# Nanobody mutations against dynein light chain roadblock

The target is dynein light chain roadblock: MLSLFQAEAEYSVEETLKTLQNQEGFQGFIIINKEGIVIRSSLDIESARQYACHVHRLVMKTRSTMQVIEPQSDLTILKVLSKKNEILIAPDKDYLVIIIQDPSD

The starting nanobody, numbered sequentially along the chain, is: QVQLVESGGGLVQAGDSLRLSCAASGLTGIILGMGWFRQAPGREREFVASISLILGRAYGTDSVKGRFAISRDNAKNTMYLQMNSLKPEDTAVYYCAASRGGWSGGNYDYWGQGTQVTVSS

Modelled complex:
């Protein structure tokens, strides 16, 4: 089904992920499928599955809520900001991308 | 400080091609996506195309699909917009943008100054 990362000739996802992992404030990423299964992650598998399970449920509820409030719109991003973390949750076709990073301003 | 500098704009005839470049520098935060927007006189700025730096996928508005292609060269920190089969309605100022919070929609955090593309009939 998925070609996990289709790179254009001038673009390397693997190189980009390496660069991201070296940036200040980056804590981790998880990519999950529509069933909540971890496809790829920078975290250990136990942590990745914990994020995947709970974030998948959160996104499903958020989408359900959006269908009531604004039925012609799709969820594009969900940000969860806590004292220690910013969790960016970006749905993308068949996948959900989760970025954990230090809070920005 | 993040700076985005567009180049490659100009005056062309309908049916011609142009390649826009966006050179990025000062990338000190985490950037998840980059994109191109355009604004014609008297119109709201509109999304043209974007690329996810995490997934390596390109996205584009319907009016440009099949004609425009977006790509990125990580080694040069440069994003490109290849514009083929240009039409007069593609005339606009084209802006490069970068986002810390997404790639296919939502708000972009950094913007370039824009480059003019004019397509005459």
């Amino acid at each position: 089904m998925l070609s996990l990362f289709q790179a254009e000739a001038e673009y390397s996802v693997e190189e980009t992920l390496k660069t991201l992992q070296n940036q200040e404030g980056f804590q981790g990423f998880i990519i999950i499928n529509k069933e909540g299964i971890v496809i790829r992650s920078s975290l250990d598998i136990e942590s990745a599955r914990q994020y995947a399970c709970h974030v998948h449920r959160l996104v499903m509820k958020t989408r359900s809520t959006m269908q009531v409030i604004e039925p012609q719109s799709d969820l594009t991003i969900l940000k969860v900001l806590s004292k220690k973390n910013e969790i960016l949750i970006a749905p993308d076709k068949d996948y959900l991308v989760i970025i954990i990073q230090d809070p920005s301003d | 400080q993040v700076q985005l500098v567009e180049s490659g704009g100009g005056l062309v005839q309908a049916g011609d091609s142009l390649r826009l470049s966006c050179a990025a520098s000062g990338l000190t935060g985490i950037i998840l996506g980059m994109g191109w927007f355009r604004q014609a006189p008297g119109r709201e700025r509109e999304f043209v195309a974007s690329i996810s730096l995490i997934l390596g996928r390109a996205y584009g508005t319907d009016s440009v699909k099949g004609r425009f292609a977006i790509s990125r060269d990580n080694a040069k920190n440069t994003m490109y917009l290849q514009m083929n089969s240009l039409k007069p309605e593609d005339t606009a100022v084209y802006y490069c943008a970068a986002s810390r919070g997404g790639w296919s929609g939502g708000n972009y955090d950094y913007w370039g100054q824009g480059t003019q593309v004019t397509v005459s009939s």

Every structure and every change in binding described here is computed rather than measured.

## G56S/Y59S

With G56S/Y59S in CDR2, the binder is predicted to grip the target worse. In the reference, the best design so far, G56 only grazes target Y11 and V13, while Y59 lies against target D92 and hydrogen-bonds to it. The candidate has no reliable modelled pose. Serine may be too short to replace tyrosine, but losing glycine's flexibility could also contribute.

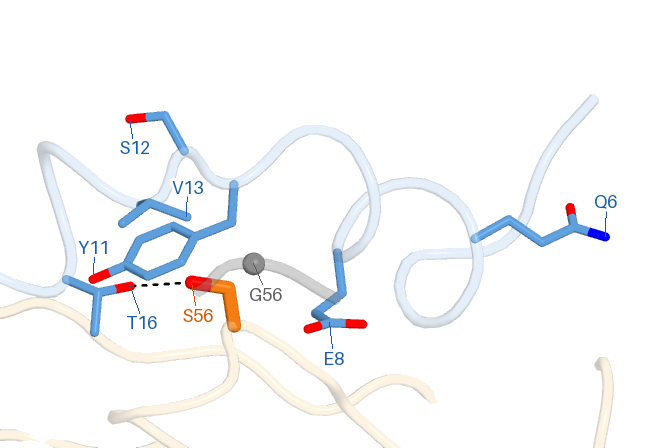
G56S near target Y11 and V13, with the old side chain in gray, the new one in orange and target residues in blue. Here and below, any dashes link polar atoms that lie close in one sampled model; the text goes by what most predictions agree on, which may be fewer bonds.

## Y59R

The Y59R variant is predicted to show weaker binding than the reference. Arginine could in principle pair with the acidic target D92, yet no dependable pose emerges. This suggests that the shape and hydroxyl of tyrosine suit the site better than a flexible positive charge.

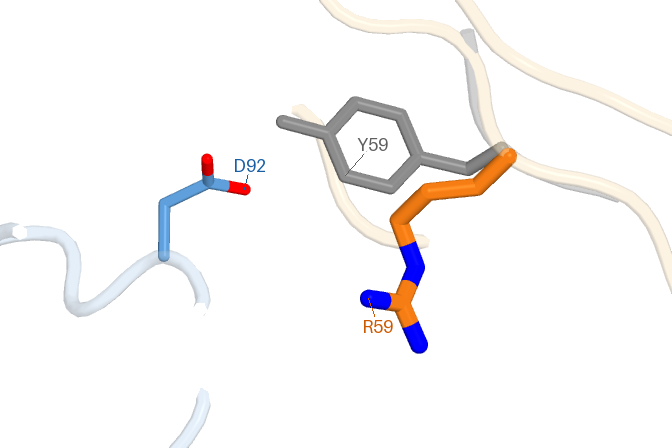
Y59R beside target D92, with the variant laid onto the earlier design's pose.

## L53V/R57F

Within the binder's CDR2, L53V/R57F greatly increases predicted affinity. L53 only brushes target Y11 and T16, whereas V53 makes a backbone hydrogen bond to Y11. F57 gives up arginine's salt bridge with target D92, keeps the contact with Y95 and adds one with K93.

Binder S52 now hydrogen-bonds to D92, and binder Y59 and W103 settle against target K93 and P91, respectively. Binder I30, L32 and I54 lose contacts with target Q23, I99 and L17. An aromatic ring plausibly fits well between the target's tyrosine and the aliphatic stem of its lysine, though neither mutation is tested alone. This candidate becomes the reference.

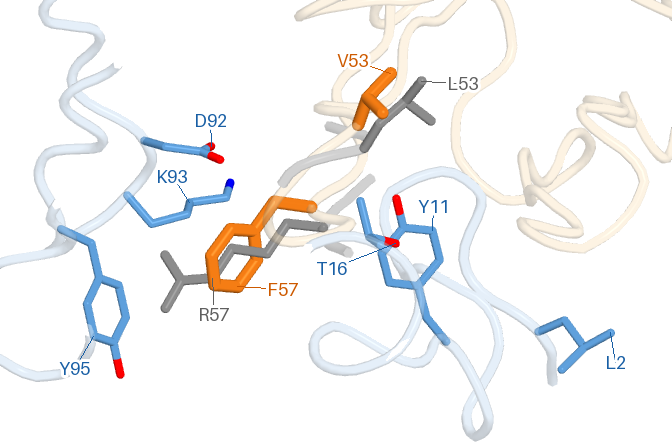
L53V/R57F with target Y11, T16, D92, K93 and Y95.

## S52M/Y59L

Relative to the reference, S52M/Y59L seems to strongly disfavor complex formation. Binder S52 and Y59 both hydrogen-bond to target D92, and Y59 also rests on K93. The new side chains have no hydroxyls, and the complex cannot be placed with confidence. Leaving the carboxylate without these partners is a likely cost.

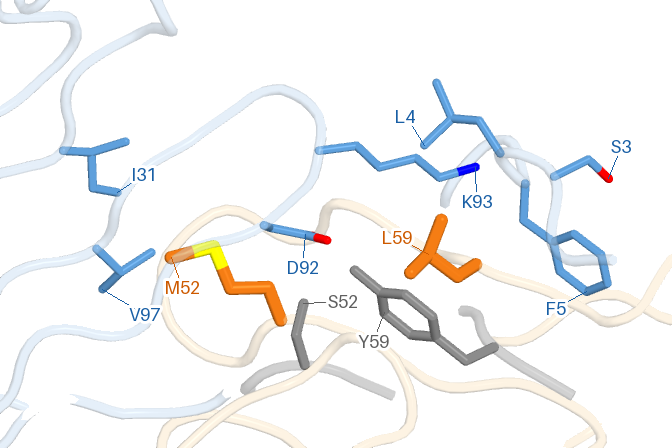
S52M/Y59L with target I31, D92, K93 and V97.

## L32G/G101S

With L32G/G101S, the binder is expected to grip the target far worse. L32 in CDR1 lightly touches target I77 and I99, G101 in CDR3 just reaches I77, and the candidate has no credible pose. Such slight contacts do not explain the loss, which may instead reflect altered loop shapes.

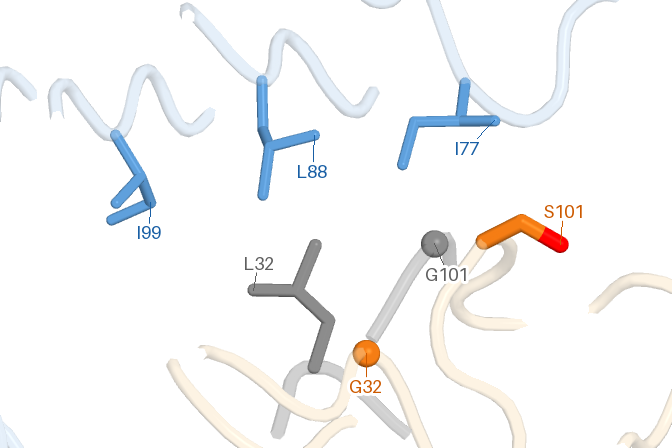
L32G/G101S near target I77, L88 and I99.

## A58V

The A58V variant is predicted to bind on par with the reference. Alanine and valine at this CDR2 position both lean on target F5, so the extra bulk finds no new partner. Binder I54 gains a backbone hydrogen bond to target T16 as framework N74 loses its bond to the same residue. The mutation is not kept.

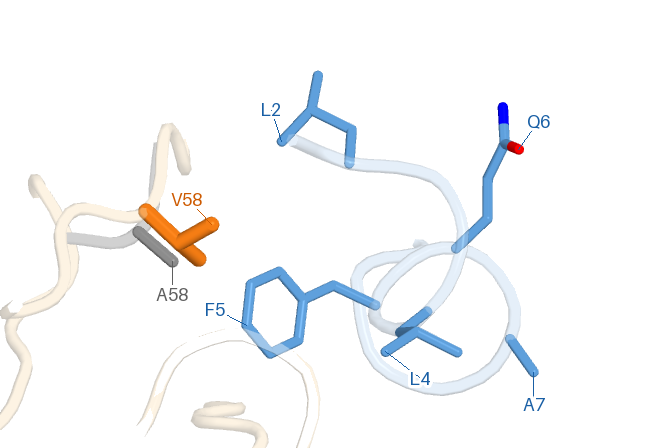
A58V beside target F5, Q6 and A7.

## A58Y/G101N

The A58Y/G101N change increases the binder's predicted affinity. Position 58 trades its contact with target F5 for a backbone hydrogen bond to K93. N101 extends an amide to hydrogen-bond with target K79, where glycine only skims I77. In CDR1, G29 also gains a backbone hydrogen bond to target Q23.

A neutral hydrogen-bond acceptor is a reasonable partner for lysine, but the gain cannot be assigned to either mutation. Both enter the reference.

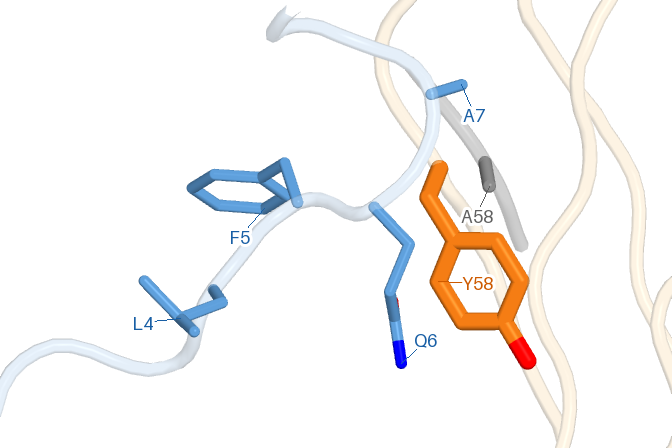
A58Y near target L4, F5, Q6 and A7.

## L32T

Relative to the reference, L32T seems to disfavor complex formation. Leucine's faint contacts with target I77 and I99 give way to equally faint ones with L88 and I99, and the pose shifts. Binder I30 and I54 pick up target F26 and I99, respectively, but G29 loses its bond to Q23. Together with the earlier glycine variant, this suggests that leucine's hydrophobic bulk helps position CDR1.

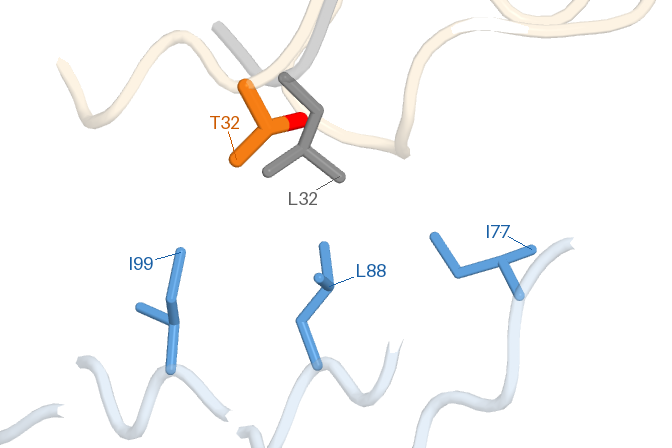
L32T near target I77, L88 and I99.

## L55R

With L55R, the binder is predicted to grip the target far worse. L55 in CDR2 nestles against target D92, Y95 and V97. Arginine leaves that site to lie against S12 and form a salt bridge with E15.

The pose moves, giving binder V53 and I54 new contacts while stripping F57 from target D92 and K93 and breaking G29's bond to Q23. The salt bridge apparently cannot make up for vacating a largely hydrophobic site.

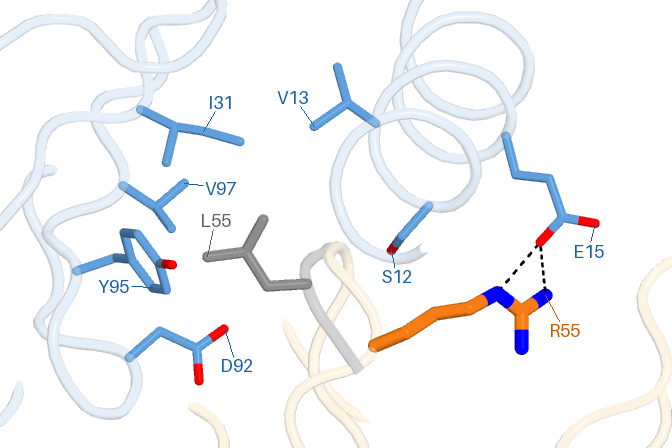
L55R with target S12, E15, D92, Y95 and V97.

## Y58M

The Y58M variant is expected to bind about as well as the reference. Methionine keeps the backbone hydrogen bond to target K93 and adds contacts along F5, Q6 and A7, without evident benefit. The tyrosine ring therefore looks dispensable, although the reference retains it.

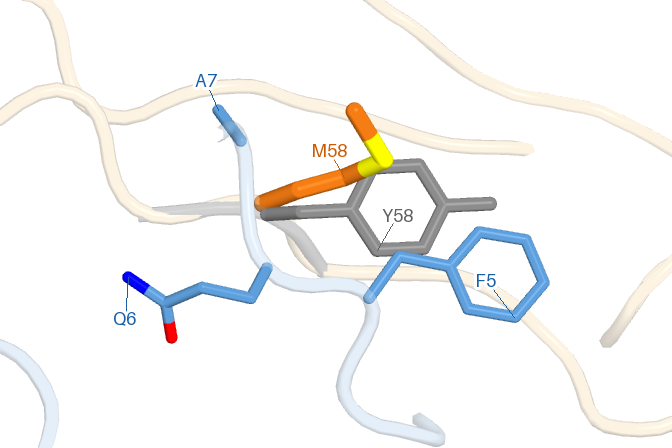
Y58M beside target F5, Q6 and A7.

## S52P/Y59V

Within the binder, S52P/Y59V sharply decreases predicted affinity. In the reference, both residues hydrogen-bond to target D92, and Y59 also touches K93 and bonds to its backbone. The candidate yields no trustworthy pose. As with S52M/Y59L, both hydroxyls disappear, and proline may additionally distort CDR2.

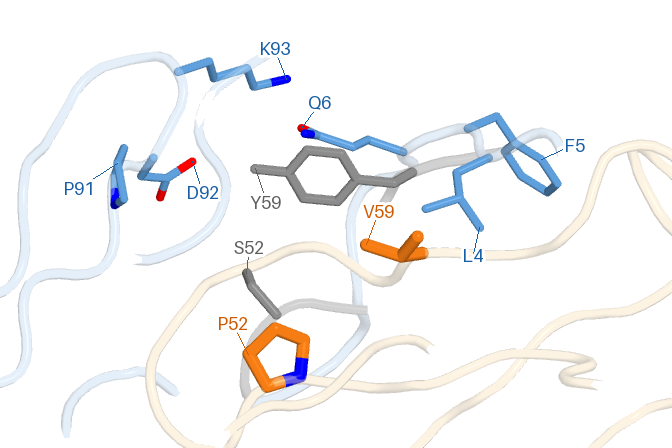
S52P/Y59V with target P91, D92 and K93.

## L55Y/F57G

Relative to the reference, L55Y/F57G seems to weigh heavily against complex formation. Binder L55 and F57 together cover target D92, K93, Y95 and V97, and no convincing pose survives their replacement. Tyrosine may crowd leucine's site, while glycine removes the neighboring ring altogether.

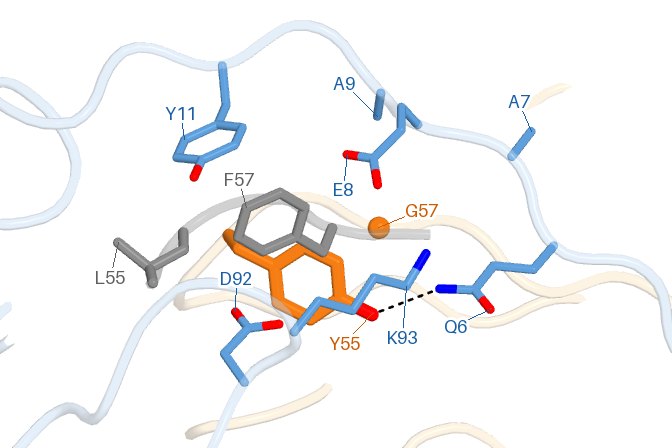
L55Y/F57G with target Y11, D92 and K93.

## Y59K/R100A

With Y59K/R100A, the binder is modelled to grip the target worse. K59 holds no steady target contact, forfeiting tyrosine's bonds to D92 and K93. Position 100 in CDR3 stays at the fringe of target I77 and K79 with either side chain.

Binder W103 gains a hydrogen bond to D92 but leaves A90, and the backbone bonds from binder G29 and Y58 disappear. The result echoes Y59R, although R100A may share the cost.

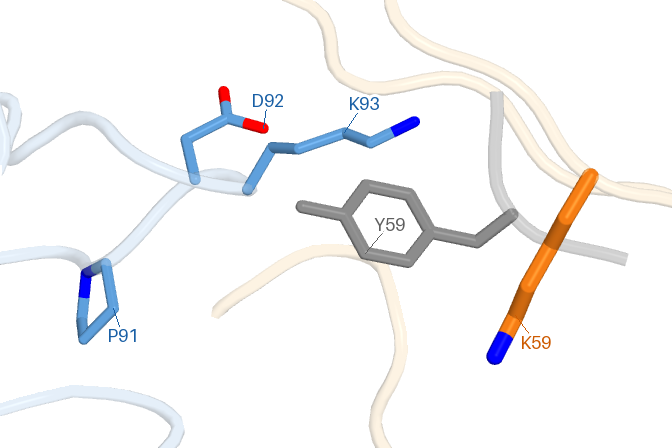
Y59K near target P91, D92 and K93.

## L55F/R100S

The L55F/R100S variant is predicted to show far weaker binding than the reference. F55 keeps leucine's target partners and adds V13 and I31, while S100 remains as peripheral as arginine. Binder Y58 gains contacts with target F5 and Q6, and W103 bonds to D92.

However, F57 loses its contact with D92, and the backbone bonds to target Q23 and K93 from G29 and Y58 are gone. The larger ring may disturb its neighbors' fit, but R100S could also contribute.

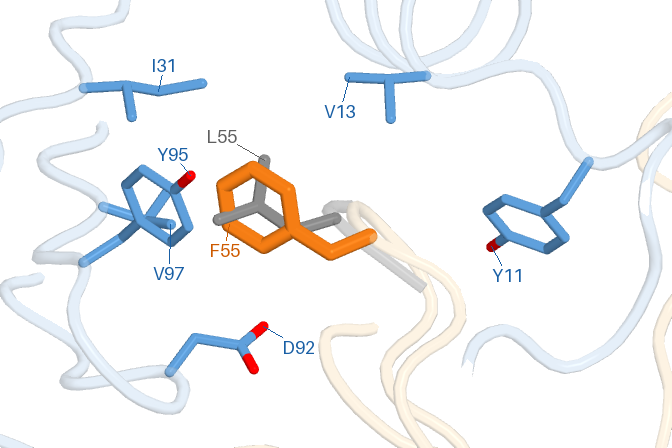
L55F among target V13, I31, D92, Y95 and V97.

## L55Y

On its own, L55Y greatly decreases the binder's predicted affinity. Leucine's fit against target D92, Y95 and V97 gives way to an uncertain pose, so this mutation can do the damage without F57G. The arginine, phenylalanine and tyrosine results all point to a site that prefers a compact aliphatic side chain.

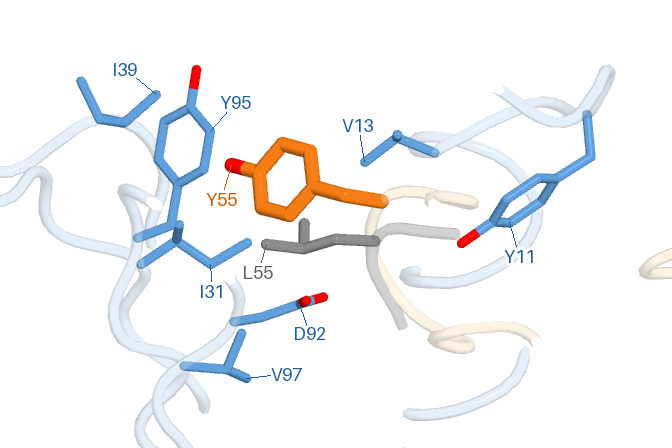
L55Y among target V13, I31, D92, Y95 and V97.

## V53K/I54V

Relative to the reference, V53K/I54V seems to make complex formation less favorable. K53 preserves the backbone hydrogen bond to target Y11. The shorter V54 still touches target V97, but loses isoleucine's contact with L20 and its backbone bond to T16. Reduced hydrophobic coverage is a plausible cause, though the added charge is not tested separately.

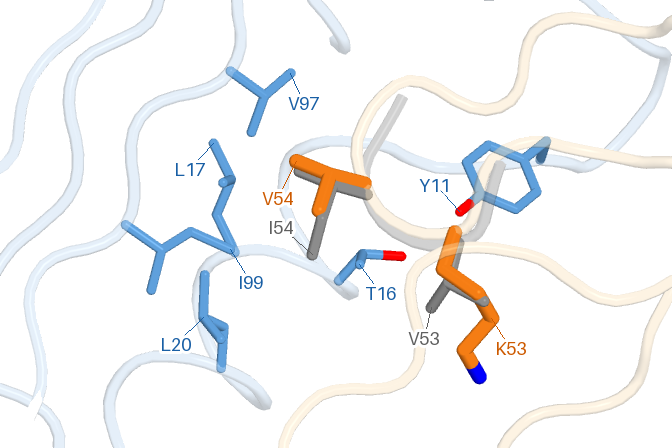
V53K/I54V with target Y11, T16, L20 and V97.

## W103V

With W103V in CDR3, the binder is predicted to grip the target better. Tryptophan spreads across target A90, P91 and D92, whereas valine touches only D92. Binder F57 loses its contact with D92, and N101 gains a backbone hydrogen bond to target T76.

The smaller residue may let CDR3 settle closer to T76, although the contacts alone do not establish this. W103V joins the reference.

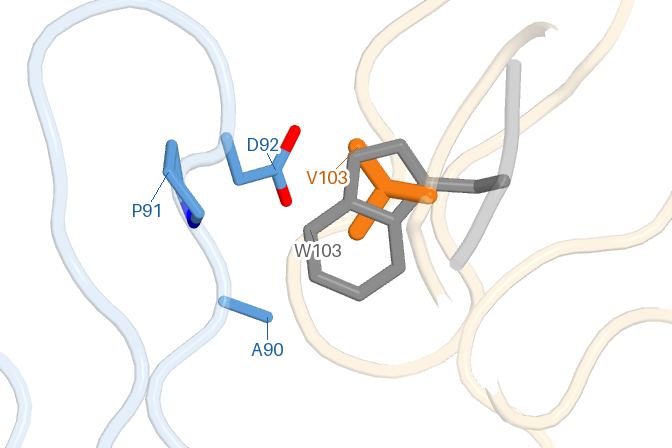
W103V beside target A90, P91 and D92.

## I51L/I54F

The I51L/I54F variant is expected to show weaker binding than the reference. CDR2 position 51 rests on target Y11 either way. F54 reaches across target T16, L20, V97 and I99 but lacks isoleucine's backbone bond to T16.

Framework S71 gains a contact with target E10, while binder Y58 and Y59 lose their hydrogen bonds to K93. The added bulk may pull CDR2 out of register, though the two mutations are not separated.

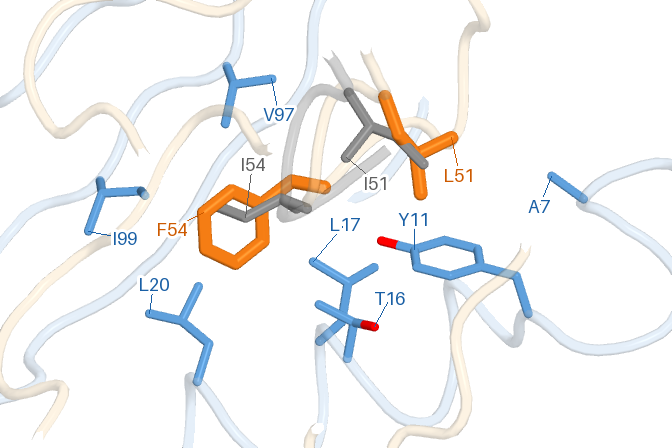
I51L/I54F with target Y11, T16, L20, V97 and I99.

## Y58Q/N101R

Within the binder, Y58Q/N101R leaves predicted affinity about the same. Q58 keeps the backbone bond to target K93. R101 keeps the backbone bond to target T76 but loses asparagine's bond to K79, while binder L32 and N74 gain contacts with target I77 and T16, respectively. The K79 bond thus appears replaceable, and the reference stays unchanged.

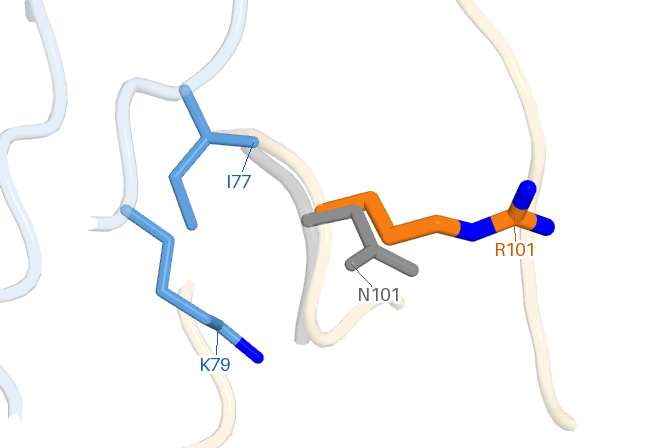
N101R near target I77 and K79.

## The resulting design

The best design carries L53V/R57F/A58Y/G101N/W103V. It is predicted to bind far better than the starting nanobody, with a confidently modelled interface.

Its sequence is: QVQLVESGGGLVQAGDSLRLSCAASGLTGIILGMGWFRQAPGREREFVASISVILGFYYGTDSVKGRFAISRDNAKNTMYLQMNSLKPEDTAVYYCAASRNGVSGGNYDYWGQGTQVTVSS

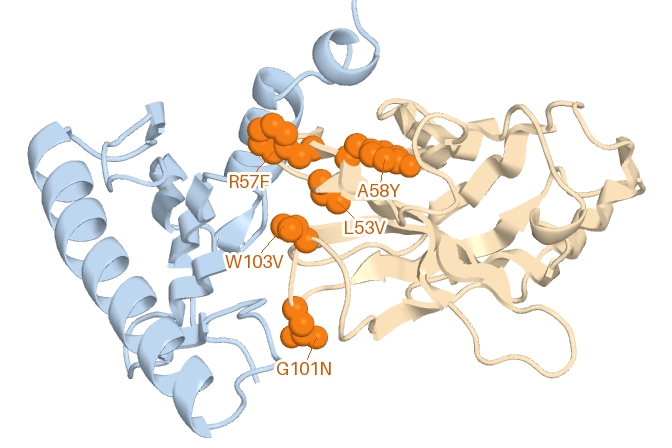
The whole final complex, with the target in pale blue, the binder in pale orange and side chains that differ from the start as orange spheres.

## What the target wants

The predictions favor an interface led by CDR2 and centered on target D92, K93, Y95 and V97. Binder L55 supplies a medium-sized aliphatic side chain against I31, D92, Y95 and V97, and F57 lays a ring against K93 and Y95. Binder S52 and Y59 offer neutral hydroxyls to D92. Every candidate that replaces L55 or Y59 is predicted to bind worse.

Around this core, the models favor keeping backbone hydrogen bonds from binder G29, V53, I54, Y58 and N101 to target Q23, Y11, T16, K93 and T76, respectively. Binder I30 covers target L20 and I99, while I51 and framework R72 flank Y11. Leucine is preferred at binder position 32 and isoleucine at 54, though the latter rests on paired mutations. Valine outperforms tryptophan at 103. Position 58 accepts varied side chains, and 101 appears to take asparagine or arginine.

The predictions argue against aromatic or charged residues at binder position 55, positive charge at 59, and removing both hydroxyls that face target D92. They also caution against adding bulk simply to touch more of the target, since larger side chains can gain contacts while the surrounding backbone bonds are lost.